# Substitutions in a minibinder against a Methylobacterium DUF3828 protein

The target is a DUF3828 domain-containing protein from Methylobacterium, or possibly one domain of it: MKKTILALSLLGYGLAPALAADPGPEATVKKLYAEPHPNHSSVYSKRLQGLFDADAKQANGATGNLDFDYRLNGEPLKPDTVKNLTFKEATEGKDQAKVTVERKGGNGANVIVYDLVREDGGWRVSDAHAIGDRKWQLSTILKGESR

The starting design is a 90-residue minibinder: MSRRERERDRRRVRERIRREIQIALRSGNPYRSFSIYIPGTGEELYFPYSKDPRTGRIEIVFYYGGEWYEIEADEDTLDDALDEIMDILD

The predicted pose of the binder on its target:
């Protein structure tokens, strides 16, 4: 049996705070990709974190309705993988934005679009969905509905 | 918590992880995850994996105790992989 410890445990967070006290939509989504677990993050809106918490509660110690790491459409997120992603921000008003995440050199088959809202003076991820070959919406999955 | 309670919790966690690995090894989906509640930690641990469709071997990638781990498993090495995971959680 092979045991491998990833050498990147010391990264803490990959991204320097490039923005002053109020990171923008792109920086917010980059923070999400620095989290070791997708189920809890300070960058989620209260509503989205509540959906994660409800899914965990109904699962009662078992695997919830969300049963894959949605941030790479199922592929395990390793610290080095983030370097191969592009993050493209689109602001849709003063209180709404989108960030599209795609692999560099990708063919559009695996693209994730994050919805962000302003909440409590900062940007928060309120939902996400995948476009391309495998389509899903995060809030729909967490509620136990059709993907 | 008594020694007997800790040993019972450890056996329950081991059996839960064993079942999830068995499901992963038999699934046709190359990317999934499972979550396991670890008594005493107050949190669920998250175990994403990828599966090589040609060999049926999986790689489980998880974060625990400030470190990232990669554990490989197949039908023949399941119990060894499980032992490694349990050693890490101890």
């Amino acid at each position: 049996m092979k045991k491998t410890i990833l050498a990147l445990s010391l990264l803490g967070y990959g991204l320097a705070p490039a923005l002053a006290a109020d990171p923008g939509p792109e920086a917010t989504v980059k923070k999400l990709y620095a989290e070791p677990h997708p189920n809890h993050s300070s960058v989620y809106s209260k509503r989205l974190q509540g959906l994660f918490d409800a899914d965990a509660k109904q699962a009662n110690g078992a695997t919830g309705n969300l049963d894959f790491d949605y941030r790479l459409n199922g592929e395990p997120l390793k610290p080095d993988t983030v370097k191969n992603l592009t993050f493209k921000e689109a602001t849709e008003g003063k209180d709404q934005a989108k960030v599209t995440v795609e692999r560099k050199g990708g063919n559009g088959a695996n693209v994730i679009v994050y919805d962000l809202v302003r909440e409590d003076g900062g940007w928060r991820v309120s939902d996400a969905h995948a476009i391309g070959d495998r389509k899903w919406q995060l809030s729909t999955i967490l509620k136990g509905e059709s993907r | 918590m008594s020694r007997r309670e800790r040993e019972r919790d450890r056996r329950r966690v081991r059996e839960r992880i064993r079942r999830e690995i068995q499901i992963a090894l038999r699934s046709g989906n190359p990317y999934r995850s499972f979550s396991i509640y670890i008594p005493g930690t107050g949190e669920e641990l998250y175990f994403p994996y990828s599966k090589d469709p040609r060999t049926g071997r999986i790689e489980i990638v998880f974060y625990y105790g400030g470190e990232w781990y990669e554990i490989e498993a197949d039908e023949d090495t399941l119990d060894d992989a499980l032992d490694e995971i349990m050693d890490i959680l101890d």

The site consists mostly of target loops. The binder's first strand pairs with the backbone of target Asp67, while the rest of its sheet covers target Pro36, His37, Pro38, Asp69, Pro76, Lys78 and Pro79. Its first helix reaches target Gly61 and Thr63.

All structures and effects on binding here are computed, so they are presumably sensible guesses but not measurements. Each mutant is compared with the parent, meaning the best design so far.

## 1. S33F

Will the target be bound less tightly after S33F?

No, about equally tightly in the prediction, so the parent stays. On strand 1, Phe33 keeps the backbone pairing with target Asp67 but gives up serine's side-chain hydrogen bonds. New packing against target Pro38, Leu66, Asp67 and Asp69 may compensate.

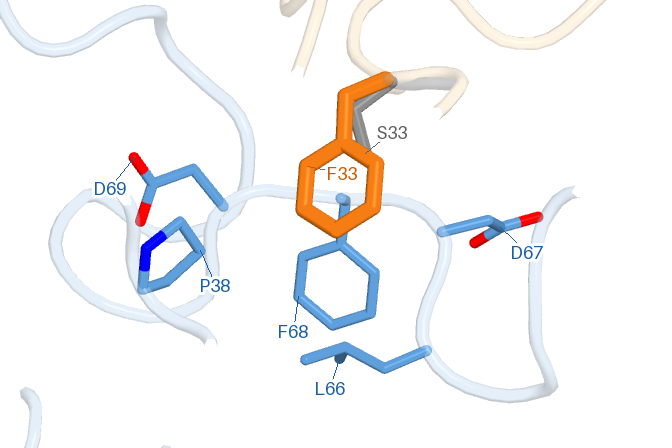
S33F beside target Pro38 and Leu66 to Asp69, with the old side chain gray, the new one orange and target residues blue. These views use one predicted model apiece and draw its polar contacts as dashes; the discussion ignores those that don't recur across predictions.

## 2. Y46V

Gain, loss or no change from Y46V?

A predicted loss. Tyr46, on strand 2, lies against target His37, Pro38 and Asp69 and hydrogen-bonds to the Asp69 backbone. The mutant cannot be placed reliably on the target, perhaps because valine is too short to span this patch.

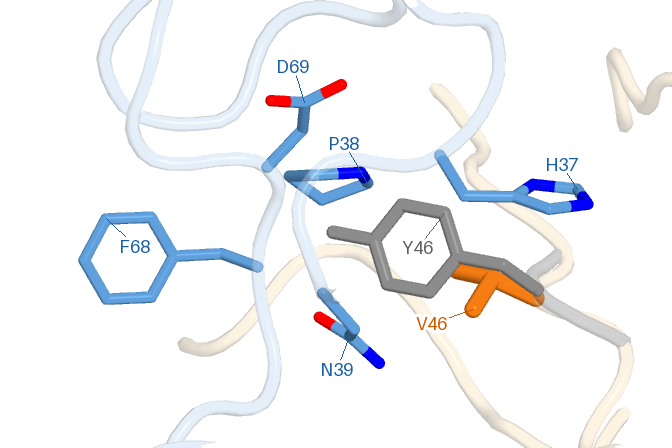
Y46V overlaid on the parent's pose, with target His37, Pro38 and Asp69.

## 3. I88V

True or false: the I88V mutant binds the target less tightly than the parent does.

False; predicted binding is roughly equal, and the parent stays. Ile88, in helix 2, has no consistent target contact. The smaller valine touches target Met1, to no evident benefit.

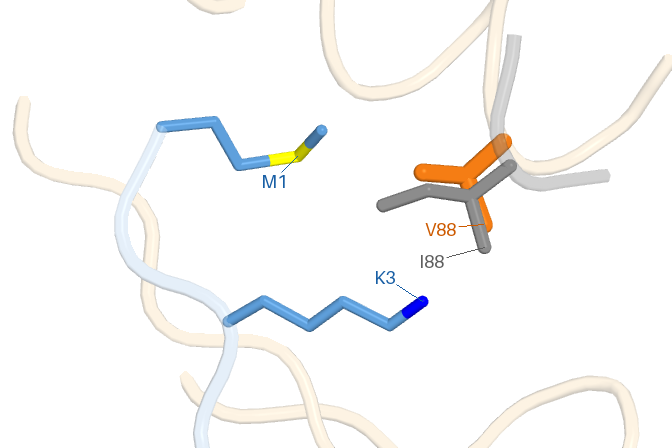
I88V with target Met1 and Lys3.

## 4. Y46Q

With Y46Q, is binding to the target tightened or loosened?

Loosened, going by the prediction, and the binding position becomes uncertain. Glutamine is longer than valine and can form hydrogen bonds, yet it also falls short. What both lack is a ring, which probably suits the surface of target His37 and Pro38.

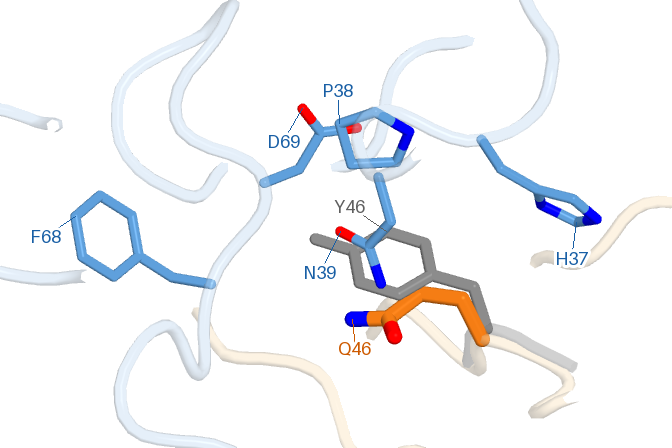
Y46Q overlaid on the parent's pose, with target His37, Pro38 and Asp69.

## 5. R32Y

Will the target be held less tightly after R32Y?

Yes, weaker binding is predicted. Arg32, on strand 1, forms a salt bridge with target Asp67. Neutral tyrosine cannot replace that charge pair, which may be why the mutant finds no dependable fit.

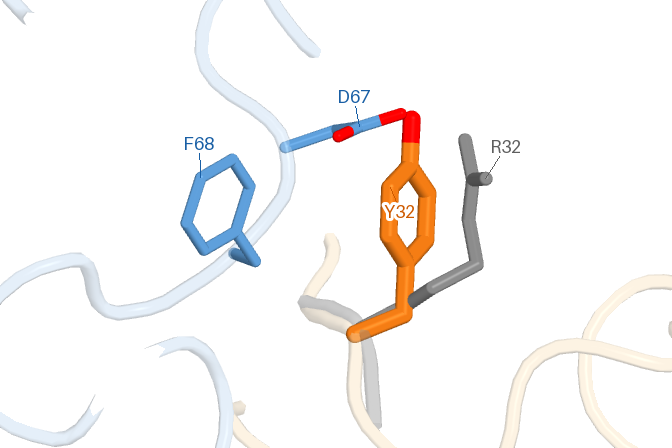
R32Y overlaid on the parent's pose, with target Asp67 and Phe68.

## 6. N29D

Does N29D bring a gain, a loss or no change?

A computed loss, with no well-defined complex. Asn29 sits in a binder loop without a stable target contact, so no broken interaction explains this. One possibility is that the added negative charge is unwelcome near target Asp67.

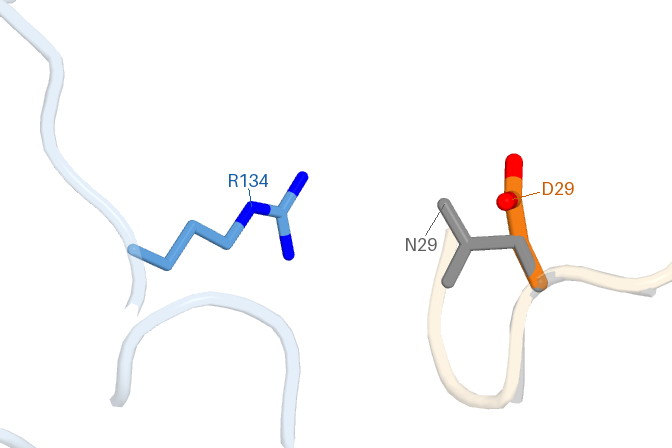
N29D overlaid on the parent's pose, with target Arg134.

## 7. V61Q

True or false: V61Q weakens binding relative to the parent.

True, as modelled, and the mutant's placement is uncertain. Val61, on strand 3, rests against target Pro76 and Lys78. A compact nonpolar group probably suits the proline ring and lysine's hydrocarbon stem better than a longer, polar amide does.

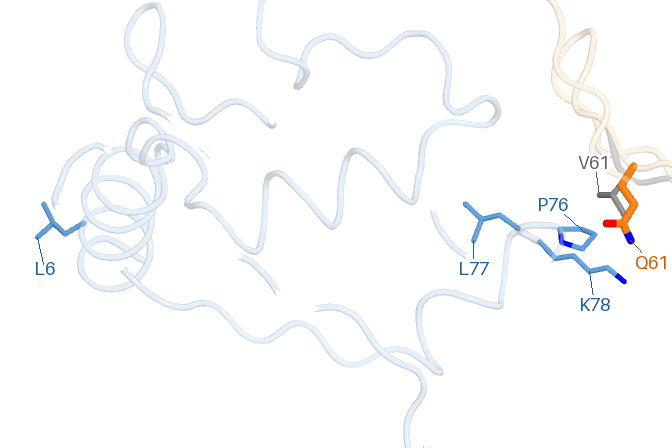
V61Q with target Pro76, Leu77 and Lys78.

## 8. Y49L

With Y49L, is binding tightened or loosened?

Greatly tightened, according to the prediction, and this mutant becomes the parent. At this strand 2 position, tyrosine and leucine alike only graze target Gly74 and Pro76. Elsewhere, binder Ser35 exchanges a backbone hydrogen bond to target Thr63 for a hydrogen bond to target His37.

These contacts hardly explain so large a gain. Leucine may help the binder's sheet settle into a better shape, but that is conjecture.

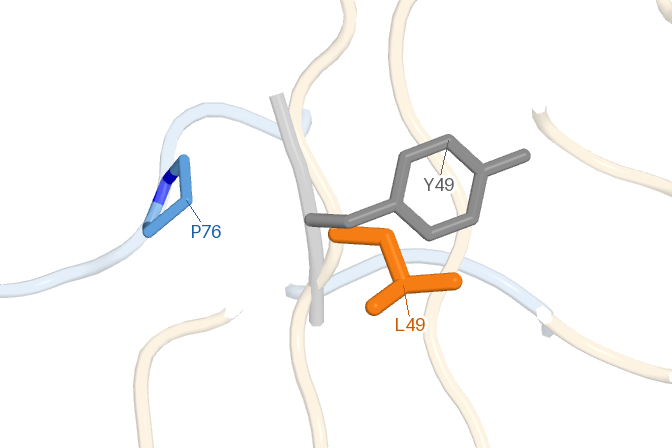
Y49L with target Pro76.

## 9. S33R

Will the target be bound less tightly after S33R?

Yes, far less tightly in the prediction, which yields no trustworthy arrangement of the pair. Binder Ser33 pairs with the backbone of target Asp67 and hydrogen-bonds to that of Phe68. A long, charged side chain may be hard to accommodate where the backbones meet, even with acidic residues nearby.

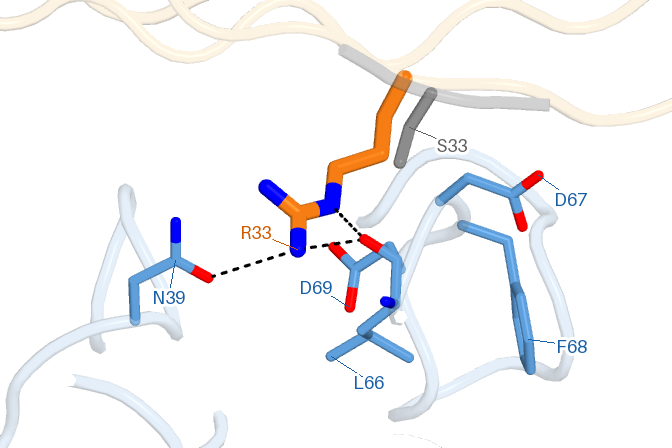
S33R with target Asn39 and Leu66 to Asp69.

## 10. E70H

Gain, loss or no change from E70H?

A large predicted loss. Glu70, on strand 4, both lies against target Lys78 and forms a salt bridge with it. The mutant has no reliable docked position, which suggests that mostly neutral histidine gives up the attraction without supplying enough packing in return.

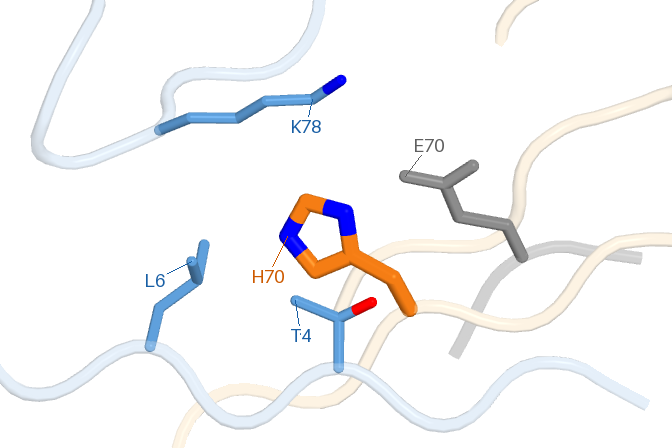
E70H with target Thr4, Leu6 and Lys78.

## 11. Y46F

True or false: the Y46F mutant binds less tightly than the parent does.

False; modelled binding is about the same, and tyrosine is retained. Binder Phe46 loses the hydrogen bond to the target's Asp69 backbone but still covers His37, Pro38 and Asp69. Together with the valine and glutamine mutants, this suggests that the ring matters and the hydroxyl is dispensable.

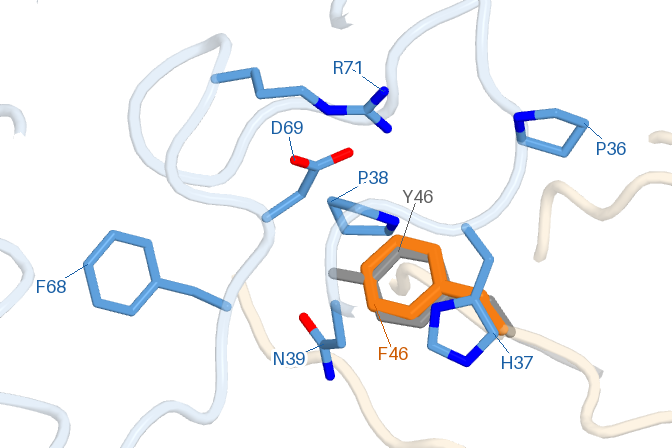
Y46F with target Pro36 to Asn39, Phe68 and Asp69.

## 12. N29R

Does N29R tighten or loosen binding to the target?

It tightens predicted binding and is carried forward with Y49L. Binder Asn29 only brushes target Arg134, whereas Arg29 reaches from the loop to form a salt bridge with target Asp67. Binder Glu44 also gains contact with target His37. Since aspartate at position 29 does harm, attraction to Asp67 is a plausible explanation.

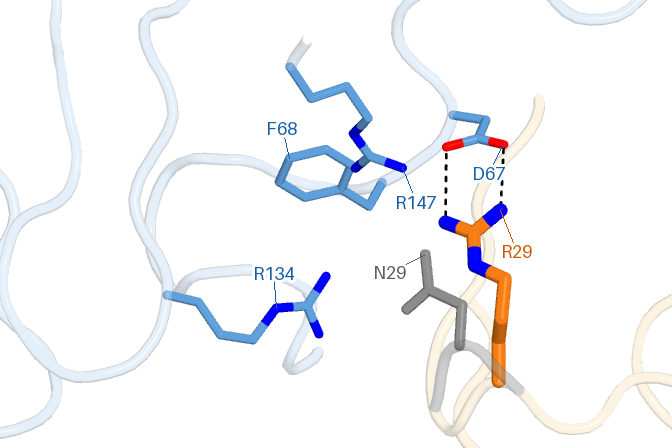
N29R with target Asp67, Phe68, Arg134 and Arg147.

## 13. P48S

Will the target be held less tightly after P48S?

No, tighter binding is expected, and P48S joins the parent. Ser48, on strand 2, touches target Pro76 just as proline does. The new contacts arise elsewhere: binder Ser35 and Glu44 hydrogen-bond to target Asn39, and binder Tyr46 packs against it. Proline restricts the backbone and lacks an amide hydrogen, so replacing it may let the strand adjust toward this target loop.

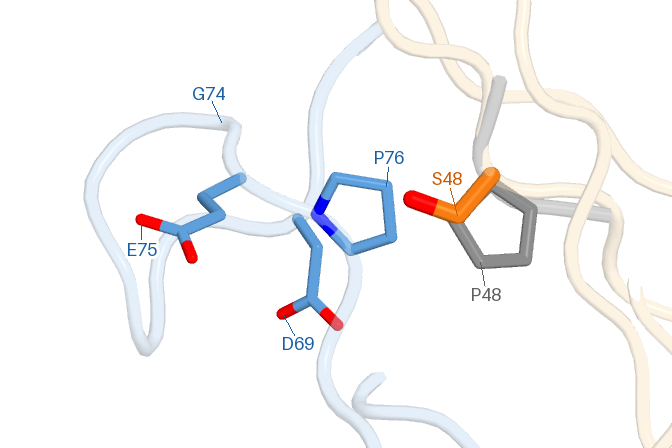
P48S with target Asp69 and Gly74 to Pro76.

## 14. S48D

Is S48D a gain, a loss or no change?

A large computed loss. Binder Asp48 still touches target Pro76 but brings its negative charge close to target Asp69. Binder Ser35 and Glu44 lose their hydrogen bonds to target Asn39, and Glu44 also leaves target His37. Repulsion probably disturbs the fit, outweighing a new hydrogen bond from binder Ser33 to the target's Asp69 backbone.

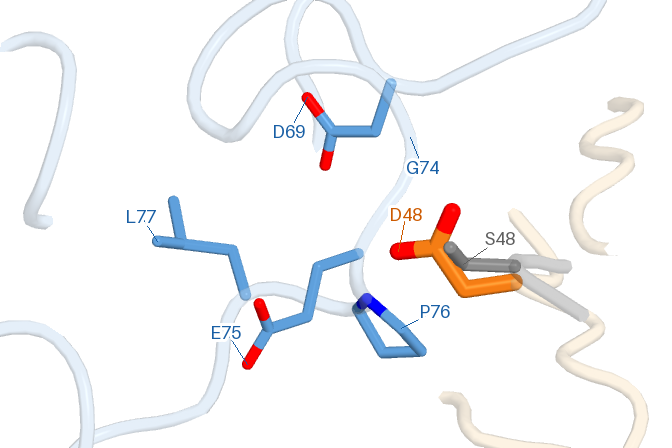
S48D with target Asp69 and Gly74 to Leu77.

## 15. S33N

True or false: the S33N mutant holds the target less tightly than the parent does.

True, and by a wide predicted margin. Binder Asn33 keeps the backbone pairing with target Asp67 and the packing against Phe68, but loses the hydrogen bond to the Phe68 backbone. Phenylalanine, tried in an earlier parent, loses that bond too. The difference may be that asparagine adds no packing to make up for it.

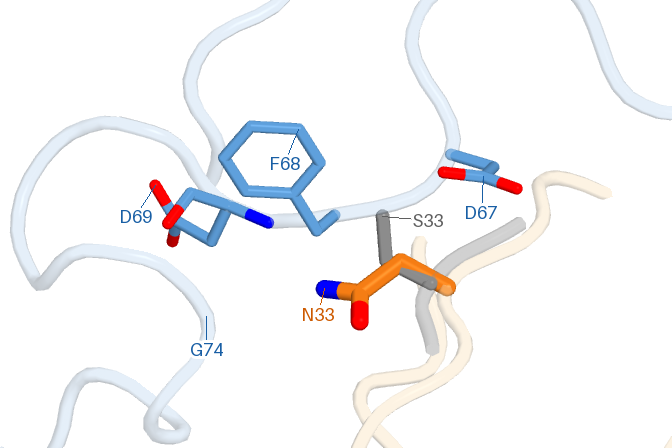
S33N with target Asp67, Phe68, Asp69 and Gly74.

## 16. E70Y

With E70Y, is binding tightened or loosened?

Seemingly neither, as modelled, so the parent stays. Binder Tyr70 lies against target Lys78 without a salt bridge, and binder Val61 loses contact with that lysine. A negative charge is thus apparently optional here. Tyrosine's broad ring may compensate where histidine's smaller one cannot.

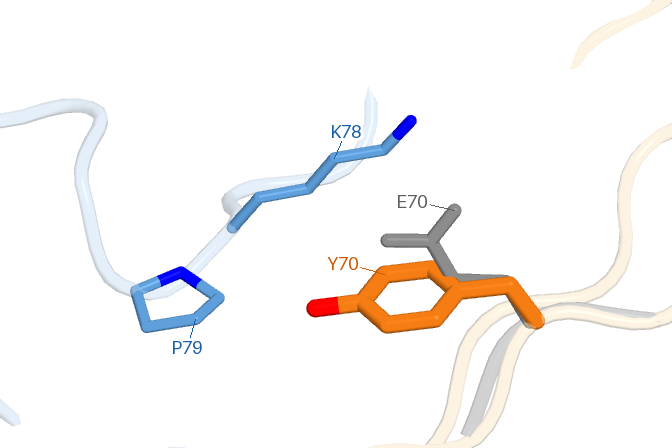
E70Y with target Lys78 and Pro79.

## 17. E59D

Will the target be bound less tightly after E59D?

No, predicted binding is about equal, and the parent is kept. On strand 3, the shorter Asp59 preserves the salt bridge to target Lys78, although binder Glu70 no longer packs against the lysine. Either acid seems able to reach this flexible partner.

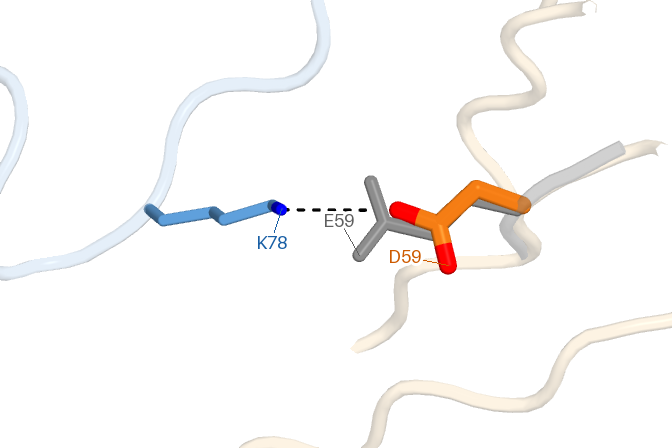
E59D with target Lys78.

## 18. Y31H

Gain, loss or no change from Y31H?

Essentially no predicted change, so the substitution is not kept. Tyr31, on strand 1, lies along target Gly74, Glu75 and Pro76. Histidine gives up Pro76 but hydrogen-bonds to the Gly74 backbone, and binder Arg29 is no longer close to the like charge of target Arg134. These effects may cancel.

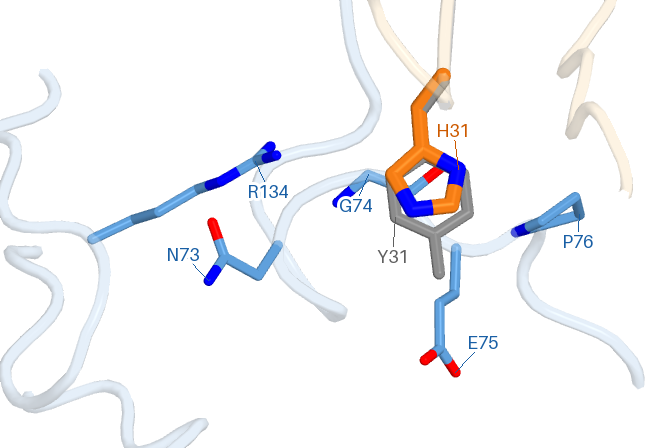
Y31H with target Asn73 to Pro76 and Arg134.

## What this target wants from a binder

The best design carries N29R/P48S/Y49L and is predicted to bind far more tightly than the start, with a confidently modelled interface: MSRRERERDRRRVRERIRREIQIALRSGRPYRSFSIYIPGTGEELYFSLSKDPRTGRIEIVFYYGGEWYEIEADEDTLDDALDEIMDILD

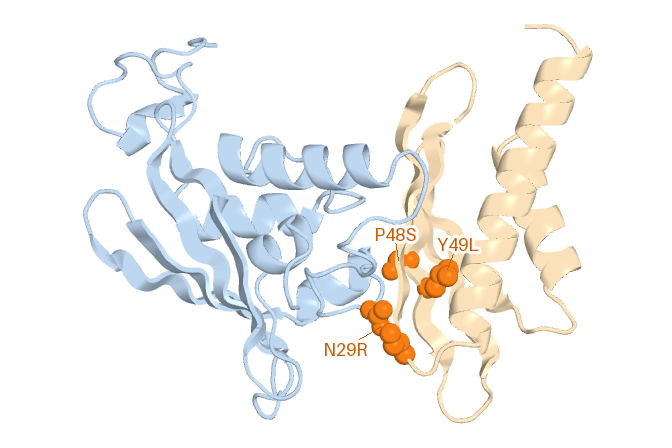
The whole final complex, with the target pale blue, the binder pale orange and the N29R/P48S/Y49L side chains as orange spheres.

The predictions favor a binder sheet that pairs with the backbone of target Asp67 and offers that residue positive charges from Arg29 and Arg32. Binder position 33 suits serine, with phenylalanine tolerated in the starting design. Position 46 calls for an aromatic ring against target His37 and Pro38. Further along that binder strand, serine is preferred to proline at 48, and leucine at 49 gives the largest predicted gain, for reasons the contacts leave open.

Around target Pro76 and Lys78, the predictions favor valine at binder position 61. They accept either acid at 59, glutamate or tyrosine at 70, and tyrosine or histidine at 31. Binder Arg16, Glu20, Tyr63 and Trp68 also contact the target, but their importance is untested.

The binder changes to avoid, on these predictions, are aspartate at 29 or 48, arginine or asparagine at 33, loss of the ring at 46, tyrosine at 32, glutamine at 61 and histidine at 70.